The site addressed here on PF1875, a putative type 4B encapsulin shell protein from Pyrococcus furiosus, poses a mixed chemical problem. Nonpolar side chains lie beside charged residues and a loop with exposed backbone groups, so a binder has to cover greasy surface while compensating any polar group it takes out of water.

Target sequence: MENNNIMSQVKEIIEAAIKELEDDGFEPDIILAGPIFIRYLPEDVRLKVYEIEELGSDAIIADSKYLGQIKKAAKRISIDPLLQEKEWEKIIEEIPTQE

The starting design is a three-helix minibinder of 63 residues: SPITEDEKDQILAKAAIYIIKAEEKGAKNAKEGLKEVFRIVENSDDYEETKERVQKIVEEVLN

All structures and binding effects described here are model predictions, not experimental findings. Each mutant is made from, and compared with, the working design, meaning the best sequence so far.

The first mutant replaces Y with Q at position 47, in helix 3, where the tyrosine rests against target K71. Its predicted association with the target is strongly disfavored relative to the starting design, which is kept. No reliable bound arrangement emerges, so new contacts cannot be assigned. The ring may support the target lysine or the binder's own fold in a way glutamine cannot.

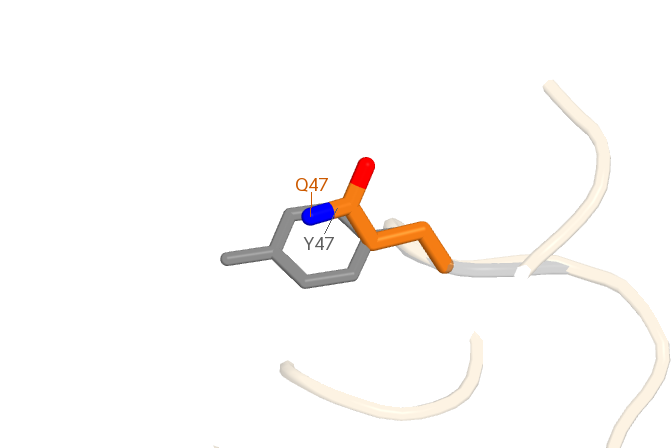
Y to Q at position 47, with the old binder overlaid on the new pose; close-ups show old side chains gray, new ones orange and target residues blue, though none is near enough here. Each close-up shows one of several predicted models, with close polar atoms joined by dashes; the text follows the consensus of the predictions, so the two can differ.

The next mutant changes D to E at position 6, E to D at position 7 and K to R at position 14, all in helix 1. The original residues meet target K72, K71 and L67, respectively, with E7 forming a salt bridge. This variant is predicted to perform slightly worse and is set aside. Positions 6 and 14 keep their partners, but D7 pairs with target K72, and binder Q10 moves its backbone hydrogen bond from target G68 to A73. Even replacements that conserve charge can apparently disturb the fit along this loop.

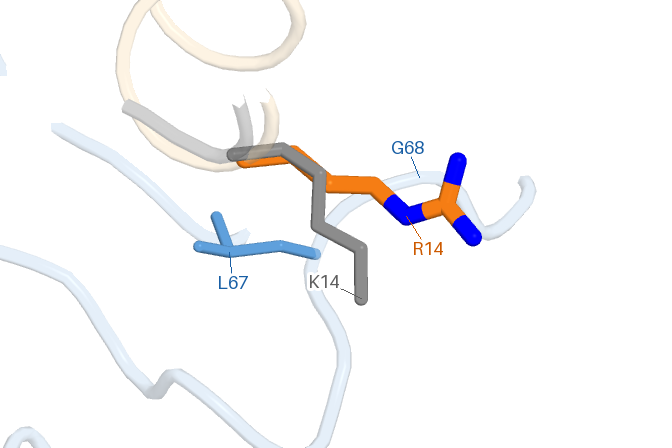
K to R at position 14, beside target L67 and G68.

Another mutant combines Q to N at position 10, K to W at position 14 and, in helix 2, L to I at position 34. Q10 hydrogen-bonds to the target G68 backbone and touches K71, while K14 and L34 contact target L67 and I52, respectively. Together the replacements improve predicted binding, and all three enter the working design. N10 bonds to the backbone of both target G68 and I70, W14 covers target L67 and G68, and I34 keeps its partner. A better placed amide and broader cover of the loop are plausible causes, though neither is isolated.

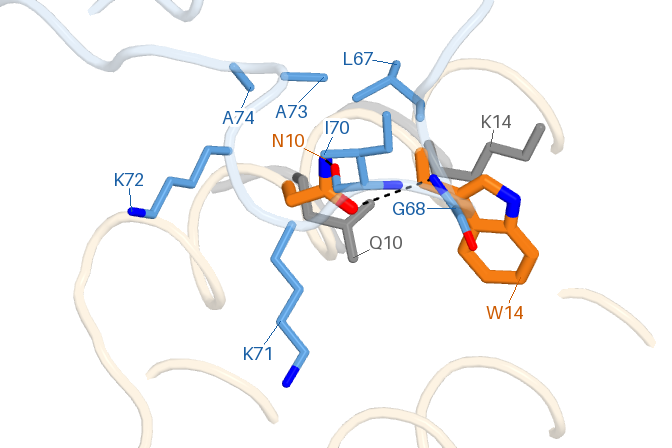
Q to N at position 10 and K to W at position 14, with target L67, G68 and I70 to A74.

Helix 1 then receives N to H at position 10, A to I at position 13 and I to A at position 20. N10 holds the target loop backbone, A13 touches target L67, and I20 spans target Y50 and I52. The sequence is predicted to bind far more loosely and is dropped. H10 bonds to the target Q69 backbone instead, I13 reaches target L32 and I60, and A20 retains only target Y50. Binder E7 also loses its salt bridge. Added bulk at one position and lost bulk at another may reseat the helix.

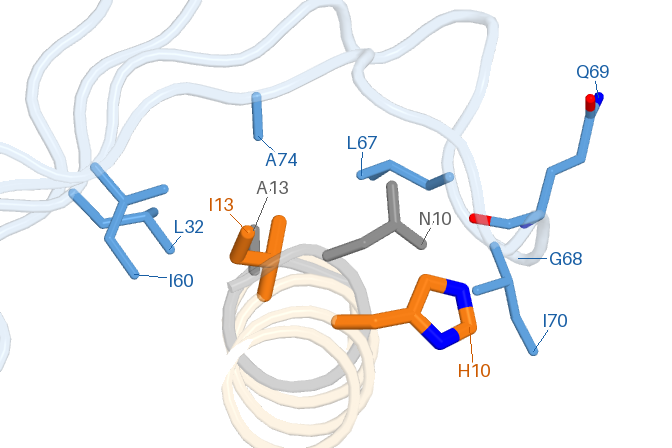
N to H at position 10 and A to I at position 13, near target L32, I60 and L67 to I70.

I to L at position 17 alters a helix 1 residue lying against target I30, L32 and Y50. In the model it seems to help binding slightly, and it is carried forward. Leucine keeps target I30 and Y50 but gives up L32. The contacts do not explain the gain, although leucine generally suits a helix better than the beta-branched isoleucine.

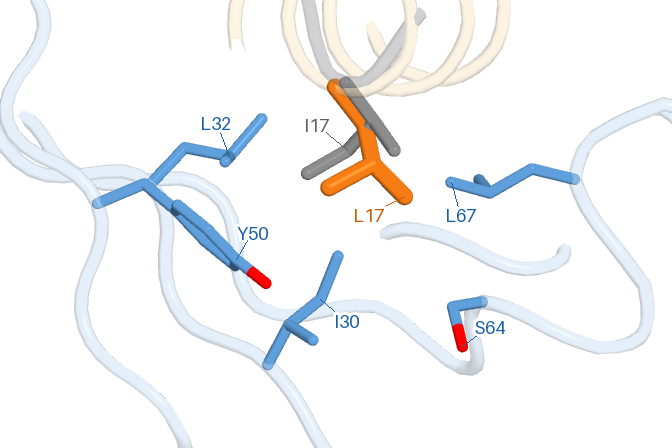
I to L at position 17, among target I30, L32, Y50, S64 and L67.

E to D at position 59 shortens a helix 3 side chain that has no lasting contact with the target. Predicted association is on par with the working design, which stands. D59 likewise stays clear of the target, and the contacts that shift elsewhere appear to have little net effect.

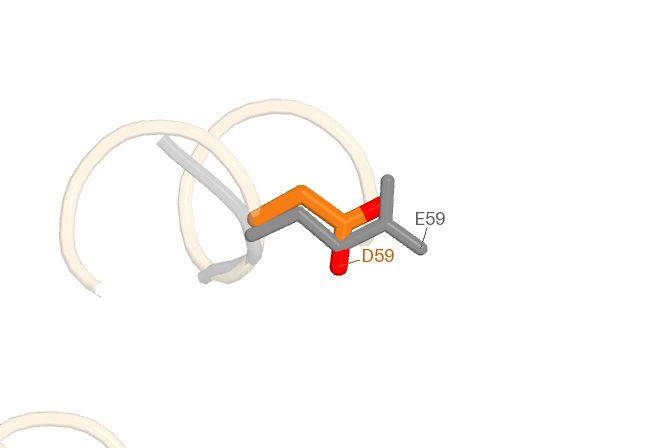
E to D at position 59, with no target residue near enough to draw.

The following mutant alters each helix, with E to L at position 24, F to V at position 38 and K to S at position 51. E24 grazes target Y50, F38 lies across target I52, E54 and L55, and K51 bonds to the target G68 backbone. The variant performs worse in the prediction and is not kept. L24 and S51 make no persistent contact, and V38 reaches only target E54. Uncovering the nonpolar pair I52 and L55 on the target is a likely cost, though the other replacements may contribute.

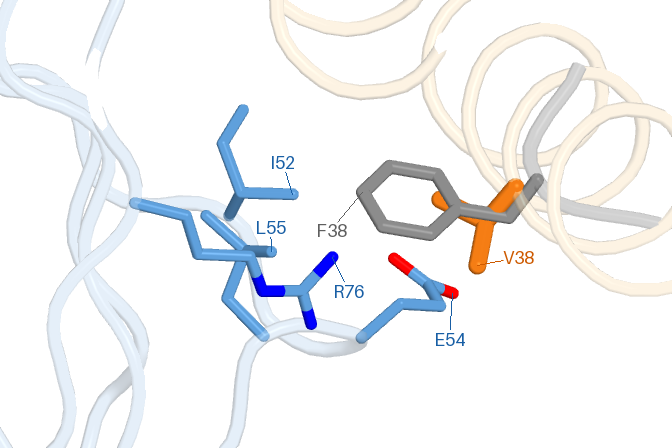
F to V at position 38, with target I52, E54, L55 and R76.

Next come N to E at position 10, I to K at position 20 and F to Y at position 38. The outgoing residues engage, in order, the target's loop at I70 and K71, its Y50 and I52, and its I52, E54 and L55. The set has essentially no effect on predicted binding and is not adopted. E10 bonds to the target K71 backbone, and K20 preserves the packing while bonding to the target E51 backbone. Y38 leaves target I52 and L55 but hydrogen-bonds to target R76 and the E54 backbone. New polar contacts may offset lost packing.

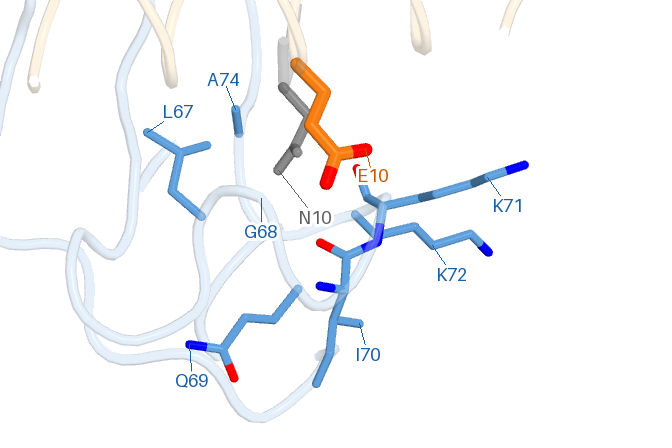
N to E at position 10, beside target L67 to K72 and A74.

Y to K at position 18 replaces a helix 1 residue with no stable partner on the target. The sequence is predicted to bind more tightly and becomes the working design. K18 has no such partner either, but binder D9 gains a salt bridge with target R76 and N10 a hydrogen bond to the target K71 backbone, while binder K51 releases target G68. The benefit appears indirect, and the contacts leave its origin unclear.

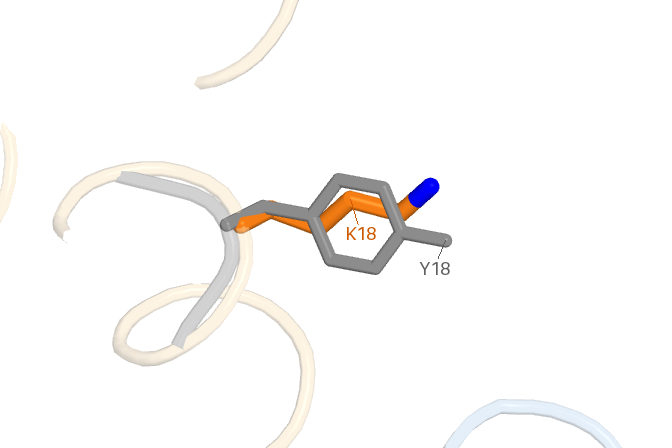
Y to K at position 18, with no target residue within drawing range.

A further helix 1 mutant carries D to Y at position 6, D to W at position 9 and K to L at position 21. D6 brushes target K71 and K72, D9 pairs with target R76, and K21 just reaches target Y50. Predicted association is disfavored, so the working design is retained. Y6 rests on target K72, W9 meets target R76 without a salt bridge, and L21 remains marginal. Binder N10 loses its bonds to target G68 and K71, and L17 loses target I30, suggesting that the added bulk unsettles neighboring contacts.

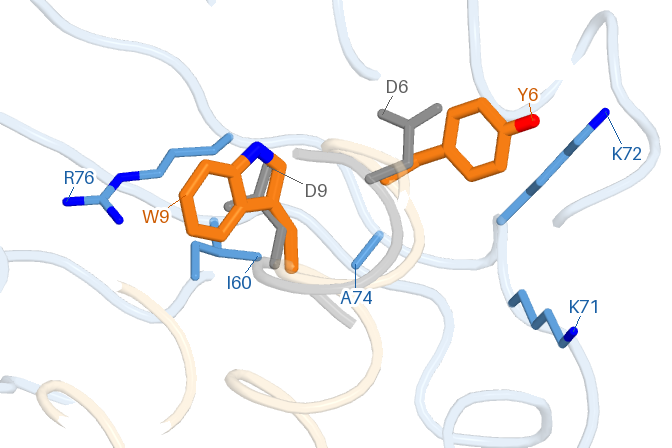
D to W at position 9 and D to Y at position 6, with target I60, K71, K72, A74 and R76.

D to Y at position 6 is then made alone, removing the aspartate that skims target K71 and K72. The variant is predicted to perform on par with the working design and is not taken up. Y6 again lies against target K72, and binder D9 loses its salt bridge at no evident cost. The preceding decline therefore probably involves position 9 or 21, or the combination, and more than that bridge alone.

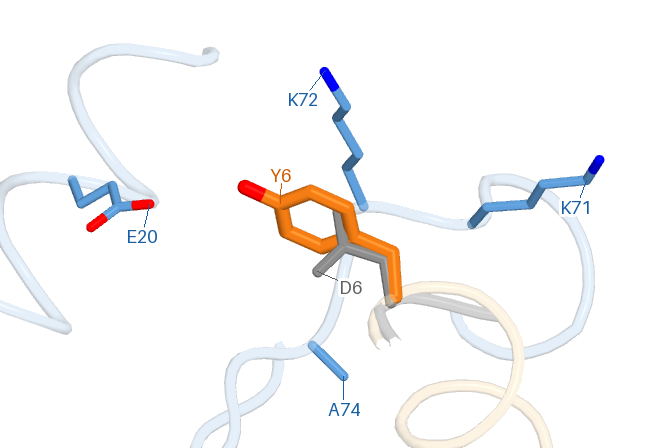
D to Y at position 6, near target E20, K71, K72 and A74.

W to Y at position 14 exchanges the ring covering target L67 and G68. Computed binding is about unchanged, and tryptophan stays. Tyrosine covers the same residues, which suggests that either aromatic face is adequate for this part of the loop.

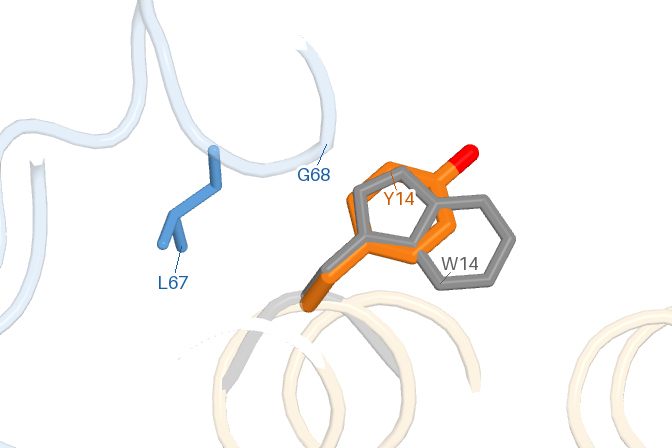
W to Y at position 14, against target L67 and G68.

L to F at position 12 enlarges a helix 1 residue in only glancing contact with target I60 and R76. The sequence is predicted to bind about as tightly, and leucine is kept. F12 settles on target I52 and L55, while binder F38 loses those same partners. One ring seems simply to take over surface from the other.

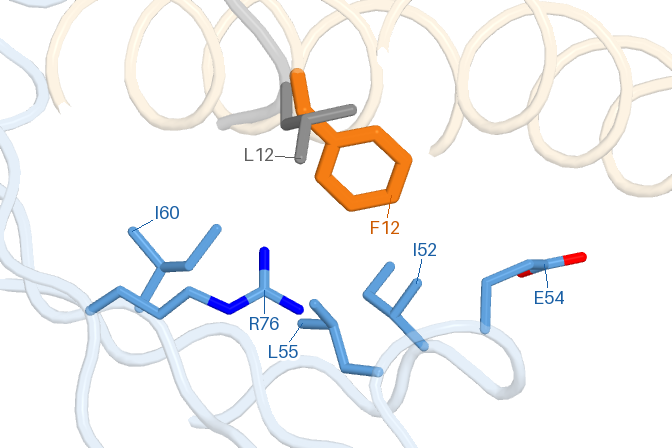
L to F at position 12, with target I52, E54, L55, I60 and R76.

Another mutant joins D to E at position 6, N to A at position 10 and N to K at position 29. D6 lightly touches the target lysines, N10 bonds to the backbone of target G68, I70 and K71, and N29, in a binder loop, has no regular contact. The combination seems to hurt binding in the model and is discarded. E6 meets target K72, K29 stays free, and A10 touches target K71 without the hydrogen bonds. Their loss is the likeliest cause, since a methyl group cannot stand in for an amide.

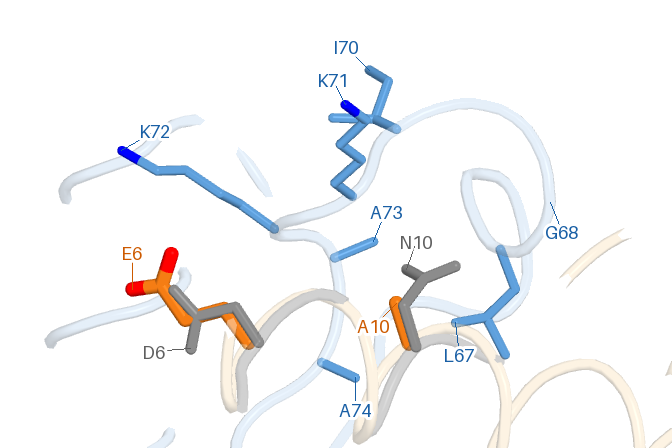
N to A at position 10 and D to E at position 6, with target L67, G68 and I70 to A74.

F to R at position 38 replaces the helix 2 ring that covers target I52, E54 and L55. Predicted association is strongly disfavored, and phenylalanine remains. R38 forms a salt bridge and a backbone hydrogen bond with target E54 but abandons I52 and L55, and binder L17 loses target I30. Charge pairing apparently cannot substitute for an aromatic ring beside this nonpolar patch. The earlier tyrosine mutant gives up the same position 38 contacts with no net penalty, perhaps because it keeps an uncharged ring or its other replacements compensate.

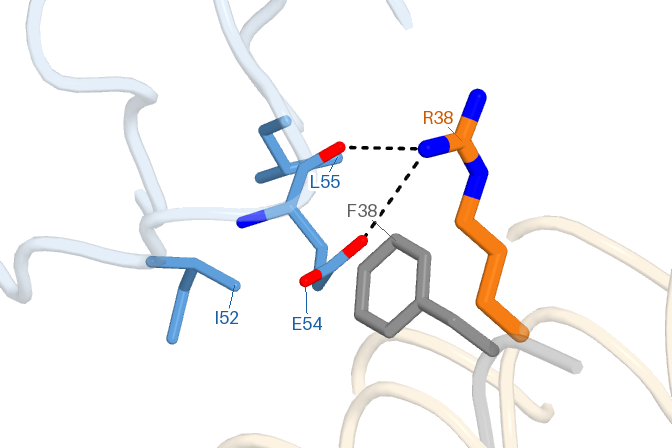
F to R at position 38, beside target I52, E54 and L55.

D to E at position 6 and E to D at position 7 now accompany Q to R at position 55. D6 grazes target K71 and K72, E7 pairs with target K71, and binder Q55, in helix 3, lacks a consistent partner. Predicted performance matches the working design, which is unchanged. E6 touches target K72, D7 keeps the bridge to target K71, and R55 remains unengaged. Either acid appears able to serve at position 7 in this setting.

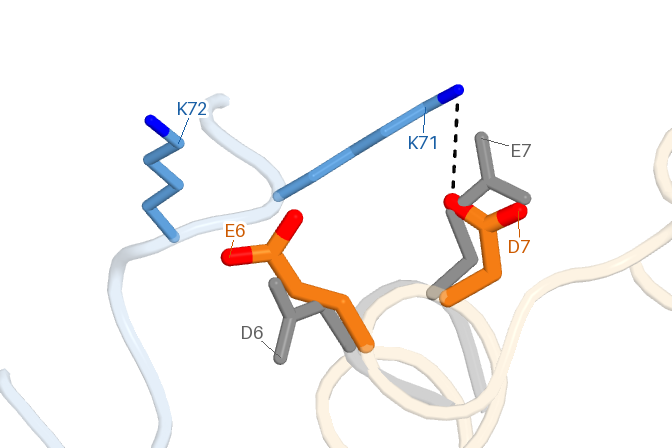
E to D at position 7 and D to E at position 6, with target K71 and K72.

Along helix 1, D to Q at position 9 is combined with A to H at position 13 and L to M at position 17. D9 pairs with target R76, A13 sits against target L67, and L17 contacts target I30 and Y50. These replacements greatly weaken predicted binding and are rejected. The model gives no dependable placement from which to read contacts. Crowding by histidine in the space of an alanine is plausible but is not tested separately.

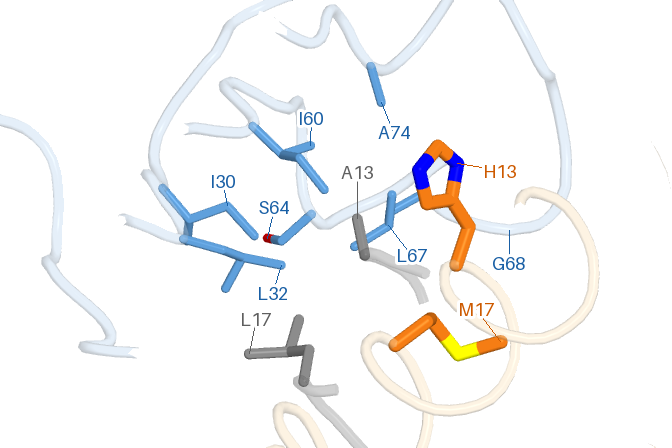
A to H at position 13 and L to M at position 17, near target I30, L32, I60 and L67.

The best design overall carries Q to N at position 10, K to W at position 14, I to L at position 17, Y to K at position 18 and L to I at position 34. It is predicted to bind far better than the starting design, with a confidently modelled interface.

Final sequence: SPITEDEKDNILAWAALKIIKAEEKGAKNAKEGIKEVFRIVENSDDYEETKERVQKIVEEVLN

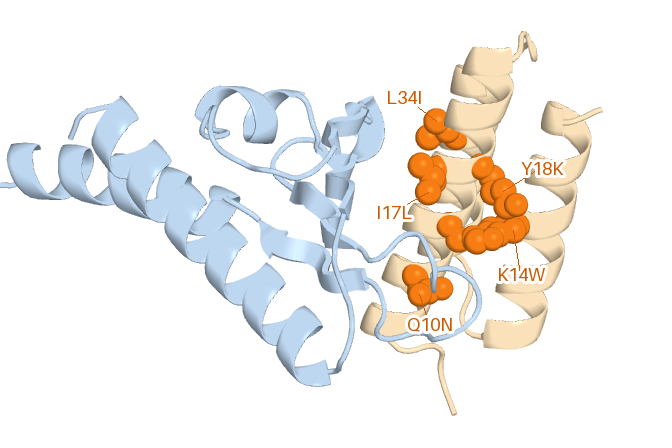
The whole final complex, with the target pale blue, the binder pale orange and side chains that differ from the start as orange spheres.

Against this target, the predictions favor an interface carried mainly by helix 1. Position 10 suits a polar side chain, such as asparagine, that hydrogen-bonds to the target backbone at G68, I70 and K71, while tryptophan or tyrosine at position 14 covers target L67 and G68. Leucine at 17, a side chain long enough to span target Y50 and I52 at 20, an aliphatic residue at 34 and an aromatic ring at 38 cover the nonpolar surface. Acids at 7 and 9 complement target K71 and R76, although the latter bridge appears dispensable. Away from the final contacts, lysine is preferred to tyrosine at 18, and tyrosine to glutamine at 47.

The predictions argue against arginine at 38 and, less certainly because the evidence comes from combined replacements, against valine at 38, alanine at 10 or 20, and side chains bulkier than alanine at 13.